User: Which surface does this minibinder cover on its target, an XRE family transcriptional regulator from Oxalobacteraceae?

Target: MANILDIPSSEEFQYDPNNLLDTLIKTLGIKNDAALSRALEVAPPVISKIRHKILPVGPSLLIRMHEESGLSIREIRNLMGDRREKFRMPDQL

Starting binder: SSPFERELEELLEALEEFFDEVLLPELARGGEAGRRAWREFERFMRVARRNYGVSVREFMEFVRRRR

In silico complex, binder last:
């Protein structure tokens, strides 16, 4: 019975792309999502779709974020939480 | 492995994903789409070389070893 309180809900994964995007805006010293989309060379709806978890951060965008911010790929992934590929799970489960 | 090696490995994994999901499909389409994708790959390889000293040949070896 003690373990029932420790069972994590699958819908409570800590994927937080807004933390990444907000950090990039601050790190780059830019004003908003429109400016971020220009810096990353993506159409503005791409940023909104990432914020709403409709679109994942793909490999082109990861590398552009690395190039523009100086943050490593590892740091970028950590800022949005652990990426959940079907082969990767959080250690604390 | 060192923090540097882990950062490099994660960059190479992202670059491999770009290679497979963007570059190869766009090259298969040909024309301007292929040329733009190739220029983007060259850009990203310059980032890898500048930041980690990795050549195109070393990247391609990384890709081949994982197949």
């Amino acid at each position: 019975m003690a373990n029932i309180l420790d069972i994590p809900s699958s819908e409570e994964f800590q994927y937080d792309p807004n933390n990444l995007l907000d950090t990039l805006i601050k790190t780059l010293g830019i004003k908003n999502d429109a400016a971020l989309s220009r810096a990353l060379e993506v159409a503005p709806p791409v940023i909104s779709k990432i914020r709403h978890k409709i679109l994942p951060v793909g490999p082109s965008l990861l590398i552009r974020m690395h190039e523009e911010s100086g943050l490593s790929i590892r740091e970028i992934r950590n800022l949005m939480g652990d990426r959940r590929e079907k082969f990767r799970m959080p250690d604390q489960l | 492995s060192s923090p540097f090696e882990r950062e490099l490995e994660e960059l190479l994994e992202a670059l491999e994903e770009f290679f497979d999901e963007v570059l190869l499909p766009e090259l298969a389409r040909g024309g301007e789409a292929g040329r733009r994708a190739w220029r983007e790959f060259e850009r990203f390889m310059r980032v890898a070389r500048r930041n980690y000293g990795v050549s195109v040949r070393e990247f391609m070896e990384f890709v081949r070893r994982r197949r």

Reply: Its two helices cover a mostly helical patch, where the target's nonpolar P59, I63 and I73 lie among charged residues such as R64, E67 and R74. The structures and binding effects are computed rather than measured, so they may be mistaken. Each mutant is compared with the incumbent, the best design so far.

User: What does E to R at position 13 do?

Reply: The binder's E13, in the first helix, has no steady contact with the target. The mutant is predicted to bind far worse and has no reliable pose. The contacts don't explain this, though repulsion from the target's nearby R77 is possible.

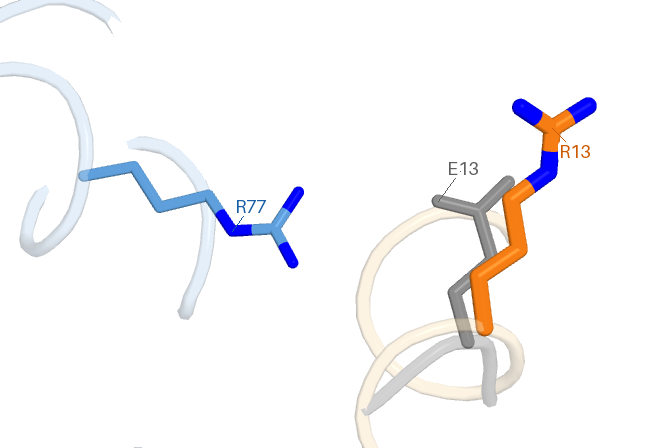
E to R at position 13 is overlaid on the incumbent's pose near target R77, with the old side chain gray, the new one orange and target residues blue. Dashes in these pictures mark polar contacts in a single prediction; the discussion ignores those that don't recur across predictions.

User: And L to P at position 11?

Reply: The binder's L11 rests against the target's I73. The modelled interaction gets much weaker, and the binder's placement becomes uncertain. Proline lacks a backbone hydrogen-bond donor, so it may distort the first helix as well as give up leucine's packing.

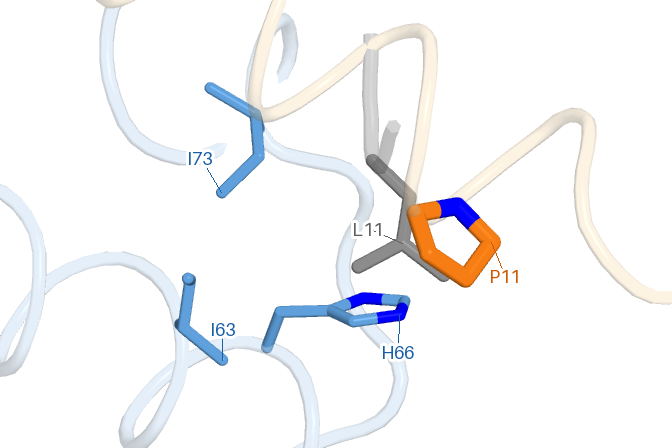
L to P at position 11 is shown with target I63, H66 and I73.

User: What about R to I at position 43?

Reply: R43, on the binder's second helix, forms salt bridges with the target's E41, E67 and E68, while lying near its positively charged R64. The substitution is predicted to be very harmful. No dependable pose emerges, probably because isoleucine cannot pair with that acidic cluster.

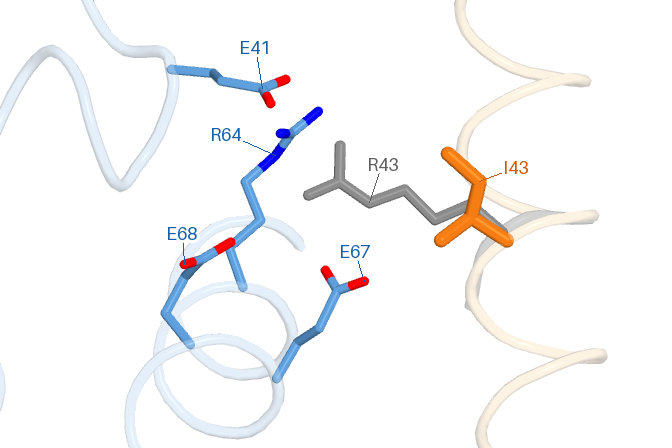
R to I at position 43 is overlaid on the incumbent's pose beside target E41, R64, E67 and E68.

User: How does E to K at position 17 fare?

Reply: The binder's E17 lies against the target's P59. Predicted binding is far worse, with no trustworthy arrangement of the chains. A contact with proline doesn't explain a charge preference, though lysine may suit this arginine-bearing surface poorly.

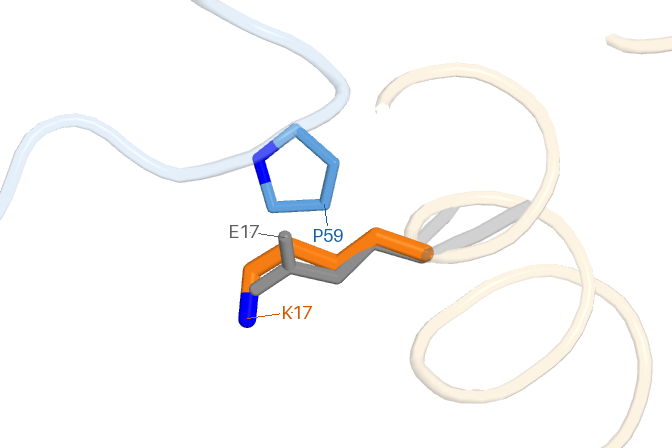
E to K at position 17 is placed on the incumbent's pose next to target P59.

User: What happens with N to L at position 51?

Reply: N51, in the binder's second helix, hydrogen-bonds to the target's H66. Leucine makes the modelled interaction much weaker and leaves the pose in doubt. It is similar in size but has no polar group, so the missing hydrogen bond is a likely cause.

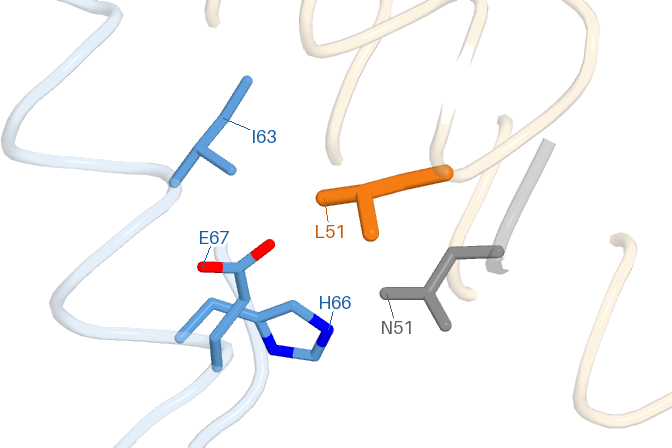
N to L at position 51 appears with target I63, H66 and E67.

User: And L to E at position 15?

Reply: The binder's L15 sits against the target's I63. This mutant is predicted to bind much worse, and its contacts cannot be assigned with confidence. Pressing a charge against a nonpolar side chain probably costs hydration with nothing in return.

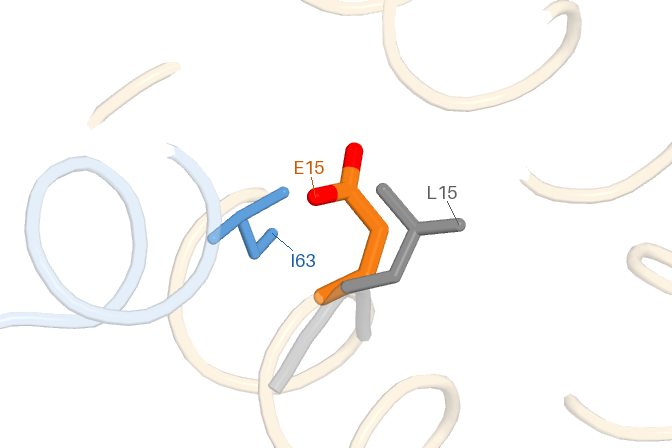
L to E at position 15 is superimposed on the incumbent's pose by target I63.

User: What does Y to T at position 52 do?

Reply: The binder's Y52 only grazes the target's H66 and S72. Threonine is predicted to be very harmful, with no settled pose. Such light contacts hardly explain that, but the ring may support the binder's fold, or threonine may suit the helix less well.

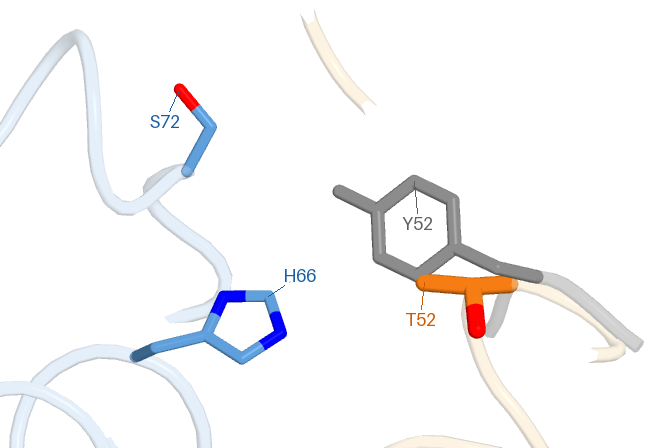
Y to T at position 52 is overlaid on the incumbent's pose near target H66 and S72.

User: How about L to M at position 11?

Reply: This again replaces the leucine that meets the target's I73. The modelled interaction becomes far weaker, and the binder cannot be placed reliably. Methionine is nonpolar and favors helices, so together with the proline result this suggests that leucine's particular shape matters.

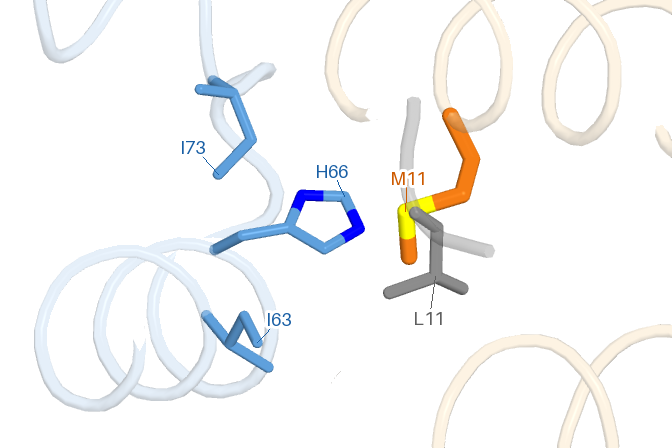
L to M at position 11 is drawn with target I63, H66 and I73.

User: And F to I at position 44?

Reply: F44, on the binder's second helix, spreads across the target's S60, I63 and R64. With isoleucine, the design is predicted to bind much worse. Its pose is uncertain, but a smaller, branched side chain probably cannot cover what the ring does.

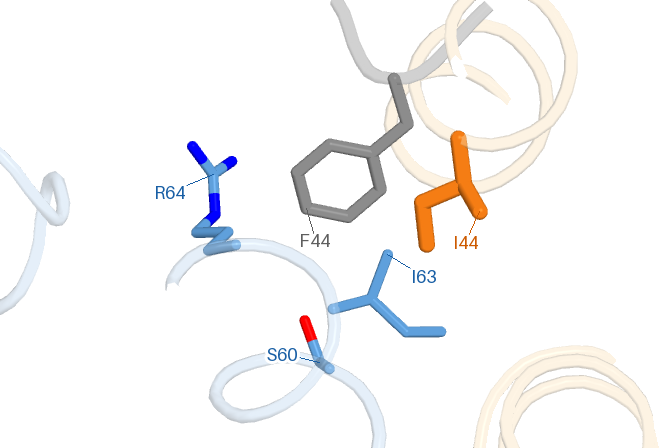
F to I at position 44 is shown against target S60, I63 and R64.

User: What about F to V at position 44?

Reply: Valine replaces the same ring over the target's S60, I63 and R64. It too is predicted to be very harmful, and yields no convincing complex. Being nonpolar is apparently not enough here without the ring's size or flat shape.

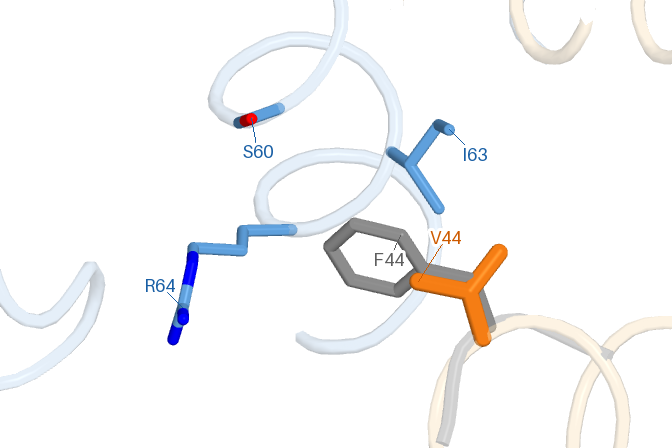
F to V at position 44 is laid onto the incumbent's pose with target S60, I63 and R64.

User: How does R to A at position 43 fare?

Reply: This removes the arginine that pairs with the target's E41, E67 and E68. The modelled interaction gets much weaker, with no clear placement. Alanine is small and comfortable in helices, which points to lost charge pairing more than crowding.

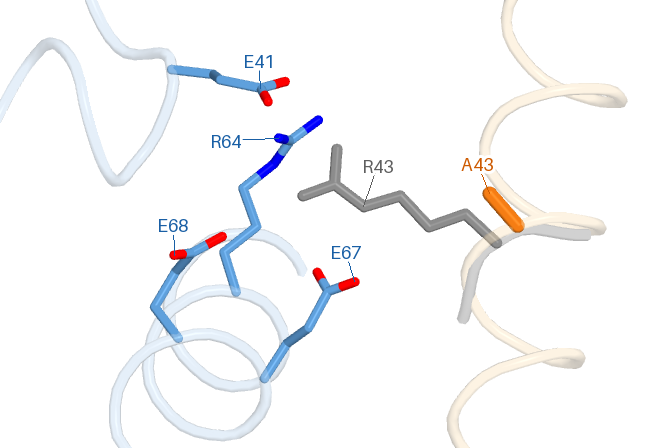
R to A at position 43 is overlaid on the incumbent's pose among target E41, R64, E67 and E68.

User: What happens with E to G at position 26?

Reply: E26, in the binder's first helix, makes no lasting contact with the target. The mutant is predicted to bind better and replaces the starting design as the incumbent. G26 makes no steady contact either, so the contacts leave this unexplained; an indirect effect of charge or flexibility is possible.

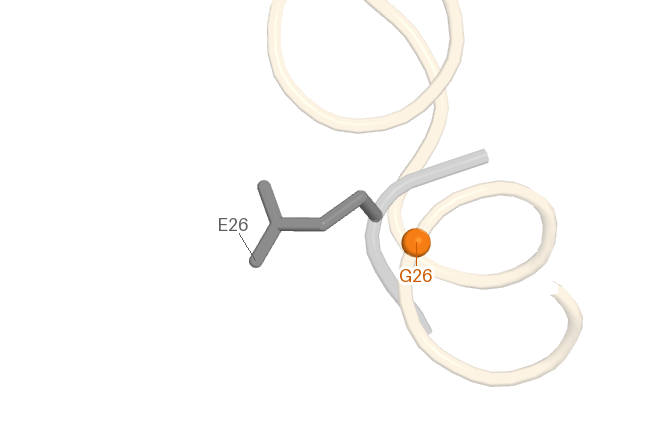
E to G at position 26 is shown with no target residue close enough to draw.

User: And R to L at position 43?

Reply: In the G26 incumbent, R43 forms salt bridges with the target's E41 and E67. Leucine is predicted to be very harmful, leaving the pose unresolved. Isoleucine, alanine and leucine differ in shape but all lack a positive charge, which is probably what this site needs.

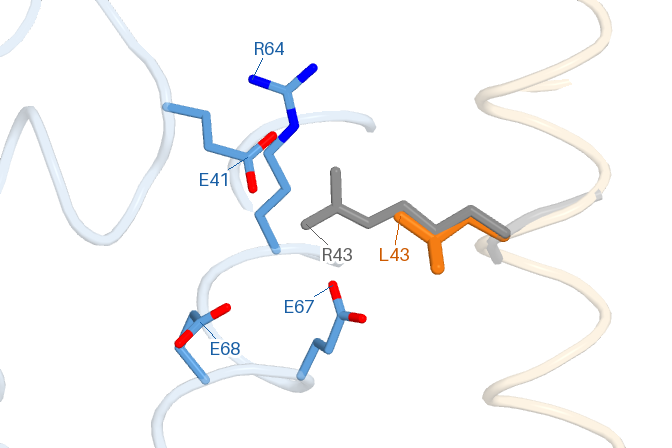
R to L at position 43 is placed on the incumbent's pose near target E41, R64, E67 and E68.

User: What does E to D at position 10 do?

Reply: The binder's E10 leans on the target's I73 and R74 and forms salt bridges with R74 and R77. The modelled interaction gets stronger, so D10 joins G26 in the incumbent. Aspartate keeps the packing and the R74 bridge but loses the one to R77. The shorter side chain may be cheaper to hold in place, though the contacts alone show no gain.

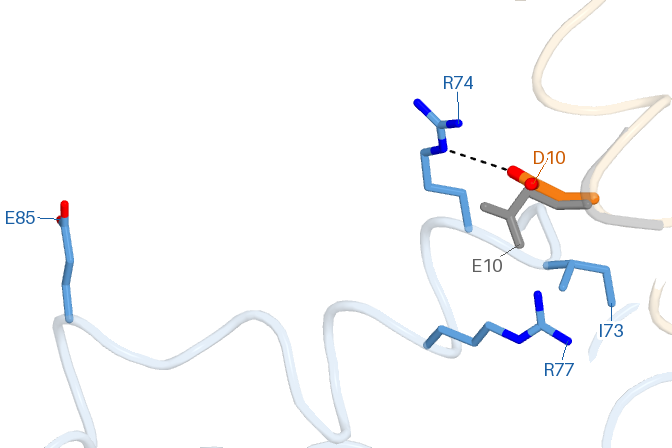
E to D at position 10 appears with target I73, R74, R77 and E85.

User: How about F to Y at position 44?

Reply: The binder's F44 still covers the target's S60, I63 and R64. This mutant is predicted to bind far worse. Tyrosine keeps those contacts and adds a hydrogen bond to R64, so the contacts don't account for the loss. An added hydrogen bond does not guarantee a better design.

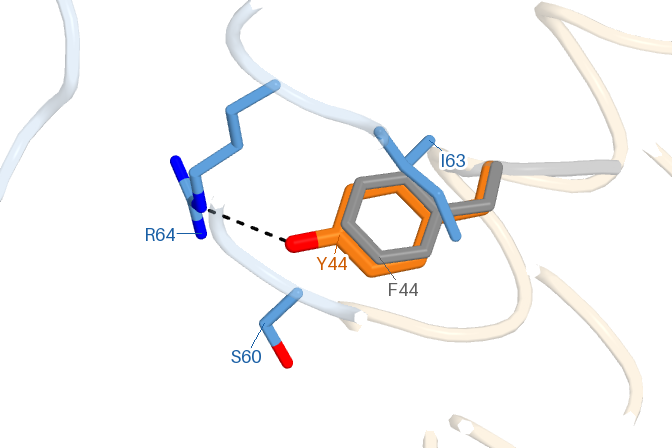
F to Y at position 44 is drawn beside target S60, I63 and R64.

User: And A to V at position 14?

Reply: A14, in the binder's first helix, touches the target's I63. Valine is predicted to be helpful, and the incumbent now carries D10, V14 and G26. The new side chain reaches the target's P59, L62 and I73 as well as I63. It probably fills a nonpolar hollow that alanine leaves partly empty, outweighing valine's lower preference for helices.

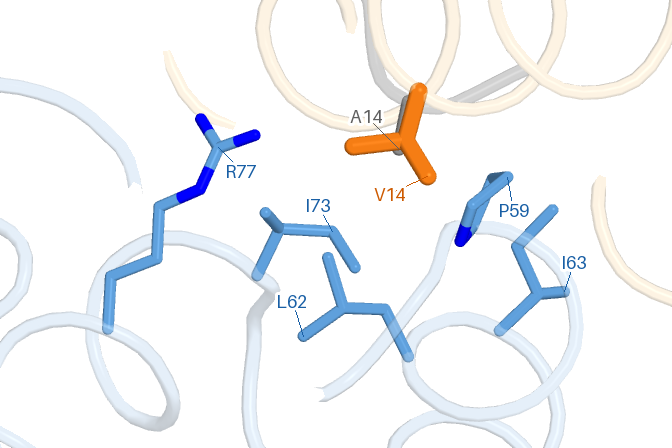
A to V at position 14 is shown among target P59, L62, I63, I73 and R77.

User: What does F to Y at position 44 do with V14 present?

Reply: The binder's F44 meets the target's S60, I63 and R64 here too. This time the substitution is predicted to be harmless but brings no clear gain, so F44 stays. Tyrosine again keeps the packing and hydrogen-bonds to R64. Since the two backgrounds differ only at position 14, valine's extra packing may make the interface more tolerant.

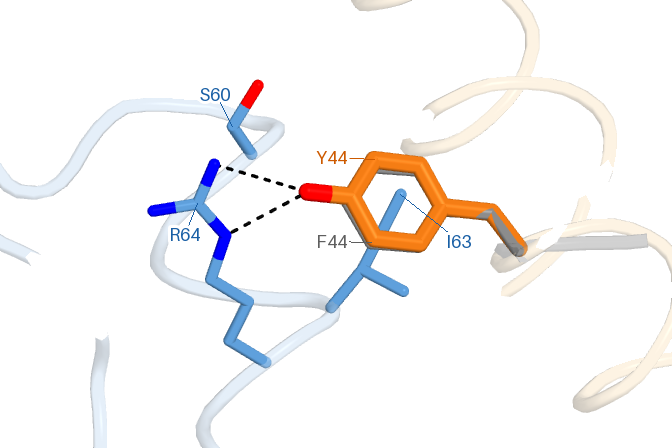
F to Y at position 44 appears against target S60, I63 and R64.

User: How does D to Y at position 10 fare?

Reply: The incumbent's D10 touches the target's I73 and forms a salt bridge with R74. With tyrosine, the modelled interaction gets much weaker. Y10 lies against I73 and R74, and the binder's E7 gains a hydrogen bond to the target's S72, but these apparently cannot make up for the lost salt bridge.

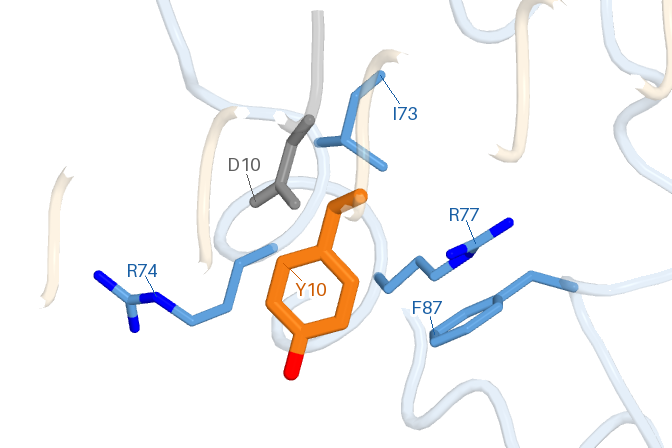
D to Y at position 10 is shown with target I73, R74, R77 and F87.

User: What about E to Y at position 21?

Reply: The binder's E21 only brushes the target's P59 and K86. Predicted binding is essentially unchanged, and the incumbent keeps E21. Tyrosine settles against the target's R88, a peripheral contact that may add about as much as the substitution costs.

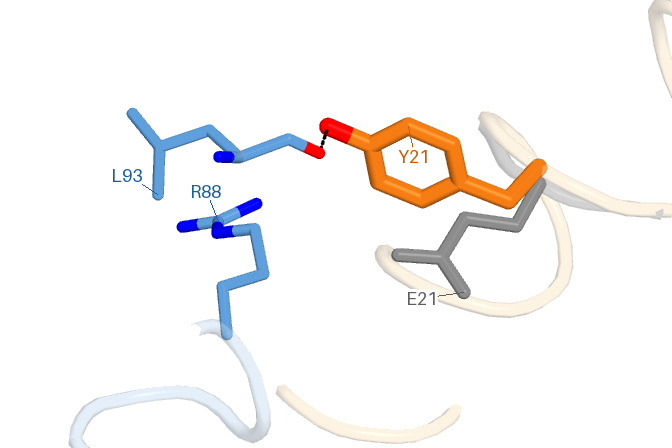
E to Y at position 21 is shown near target R88 and L93, with the incumbent laid onto the mutant's pose.

User: Which design is best overall, and what does this target want from a binder?

Reply: The best combines E to D at position 10, A to V at position 14 and E to G at position 26. It is predicted to bind far better than the starting design, and its interface is modelled with confidence.

Best binder: SSPFERELEDLLEVLEEFFDEVLLPGLARGGEAGRRAWREFERFMRVARRNYGVSVREFMEFVRRRR

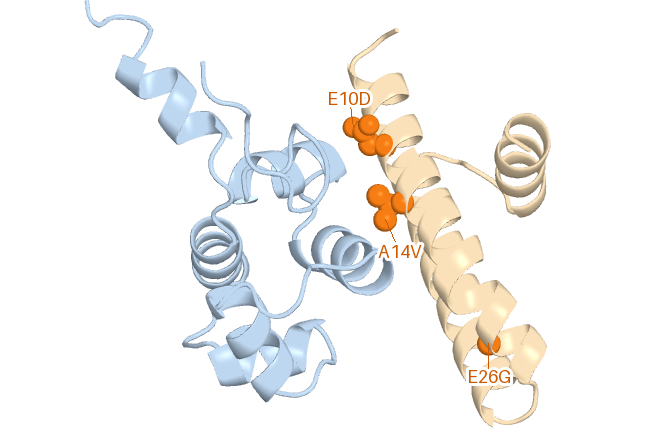
The whole complex shows the target in pale blue and the binder in pale orange, with side chains that differ from the start as orange spheres.

The predictions favor a closely fitted nonpolar center over the target's P59, L62, I63 and I73, built from leucines at binder positions 11 and 15 and valine at 14. Beside it, they favor an aromatic ring at position 44 across the target's S60, I63 and R64. Phenylalanine is the safer choice, since tyrosine is tolerated only in the design with V14.

Around that center, they favor matched polar partners: arginine at binder position 43 for the target's E41, E67 and E68, a short acid at 10 for its R74, and asparagine at 51 for its H66. They also favor the binder's E13, E17, G26 and Y52 over the alternatives tried, for reasons the contacts leave unclear.

They argue against proline or methionine at binder position 11, an acid at 15, smaller branched residues at 44, positive charges at 13 or 17, and trading the polar pairings at 10, 43 or 51 for packing alone.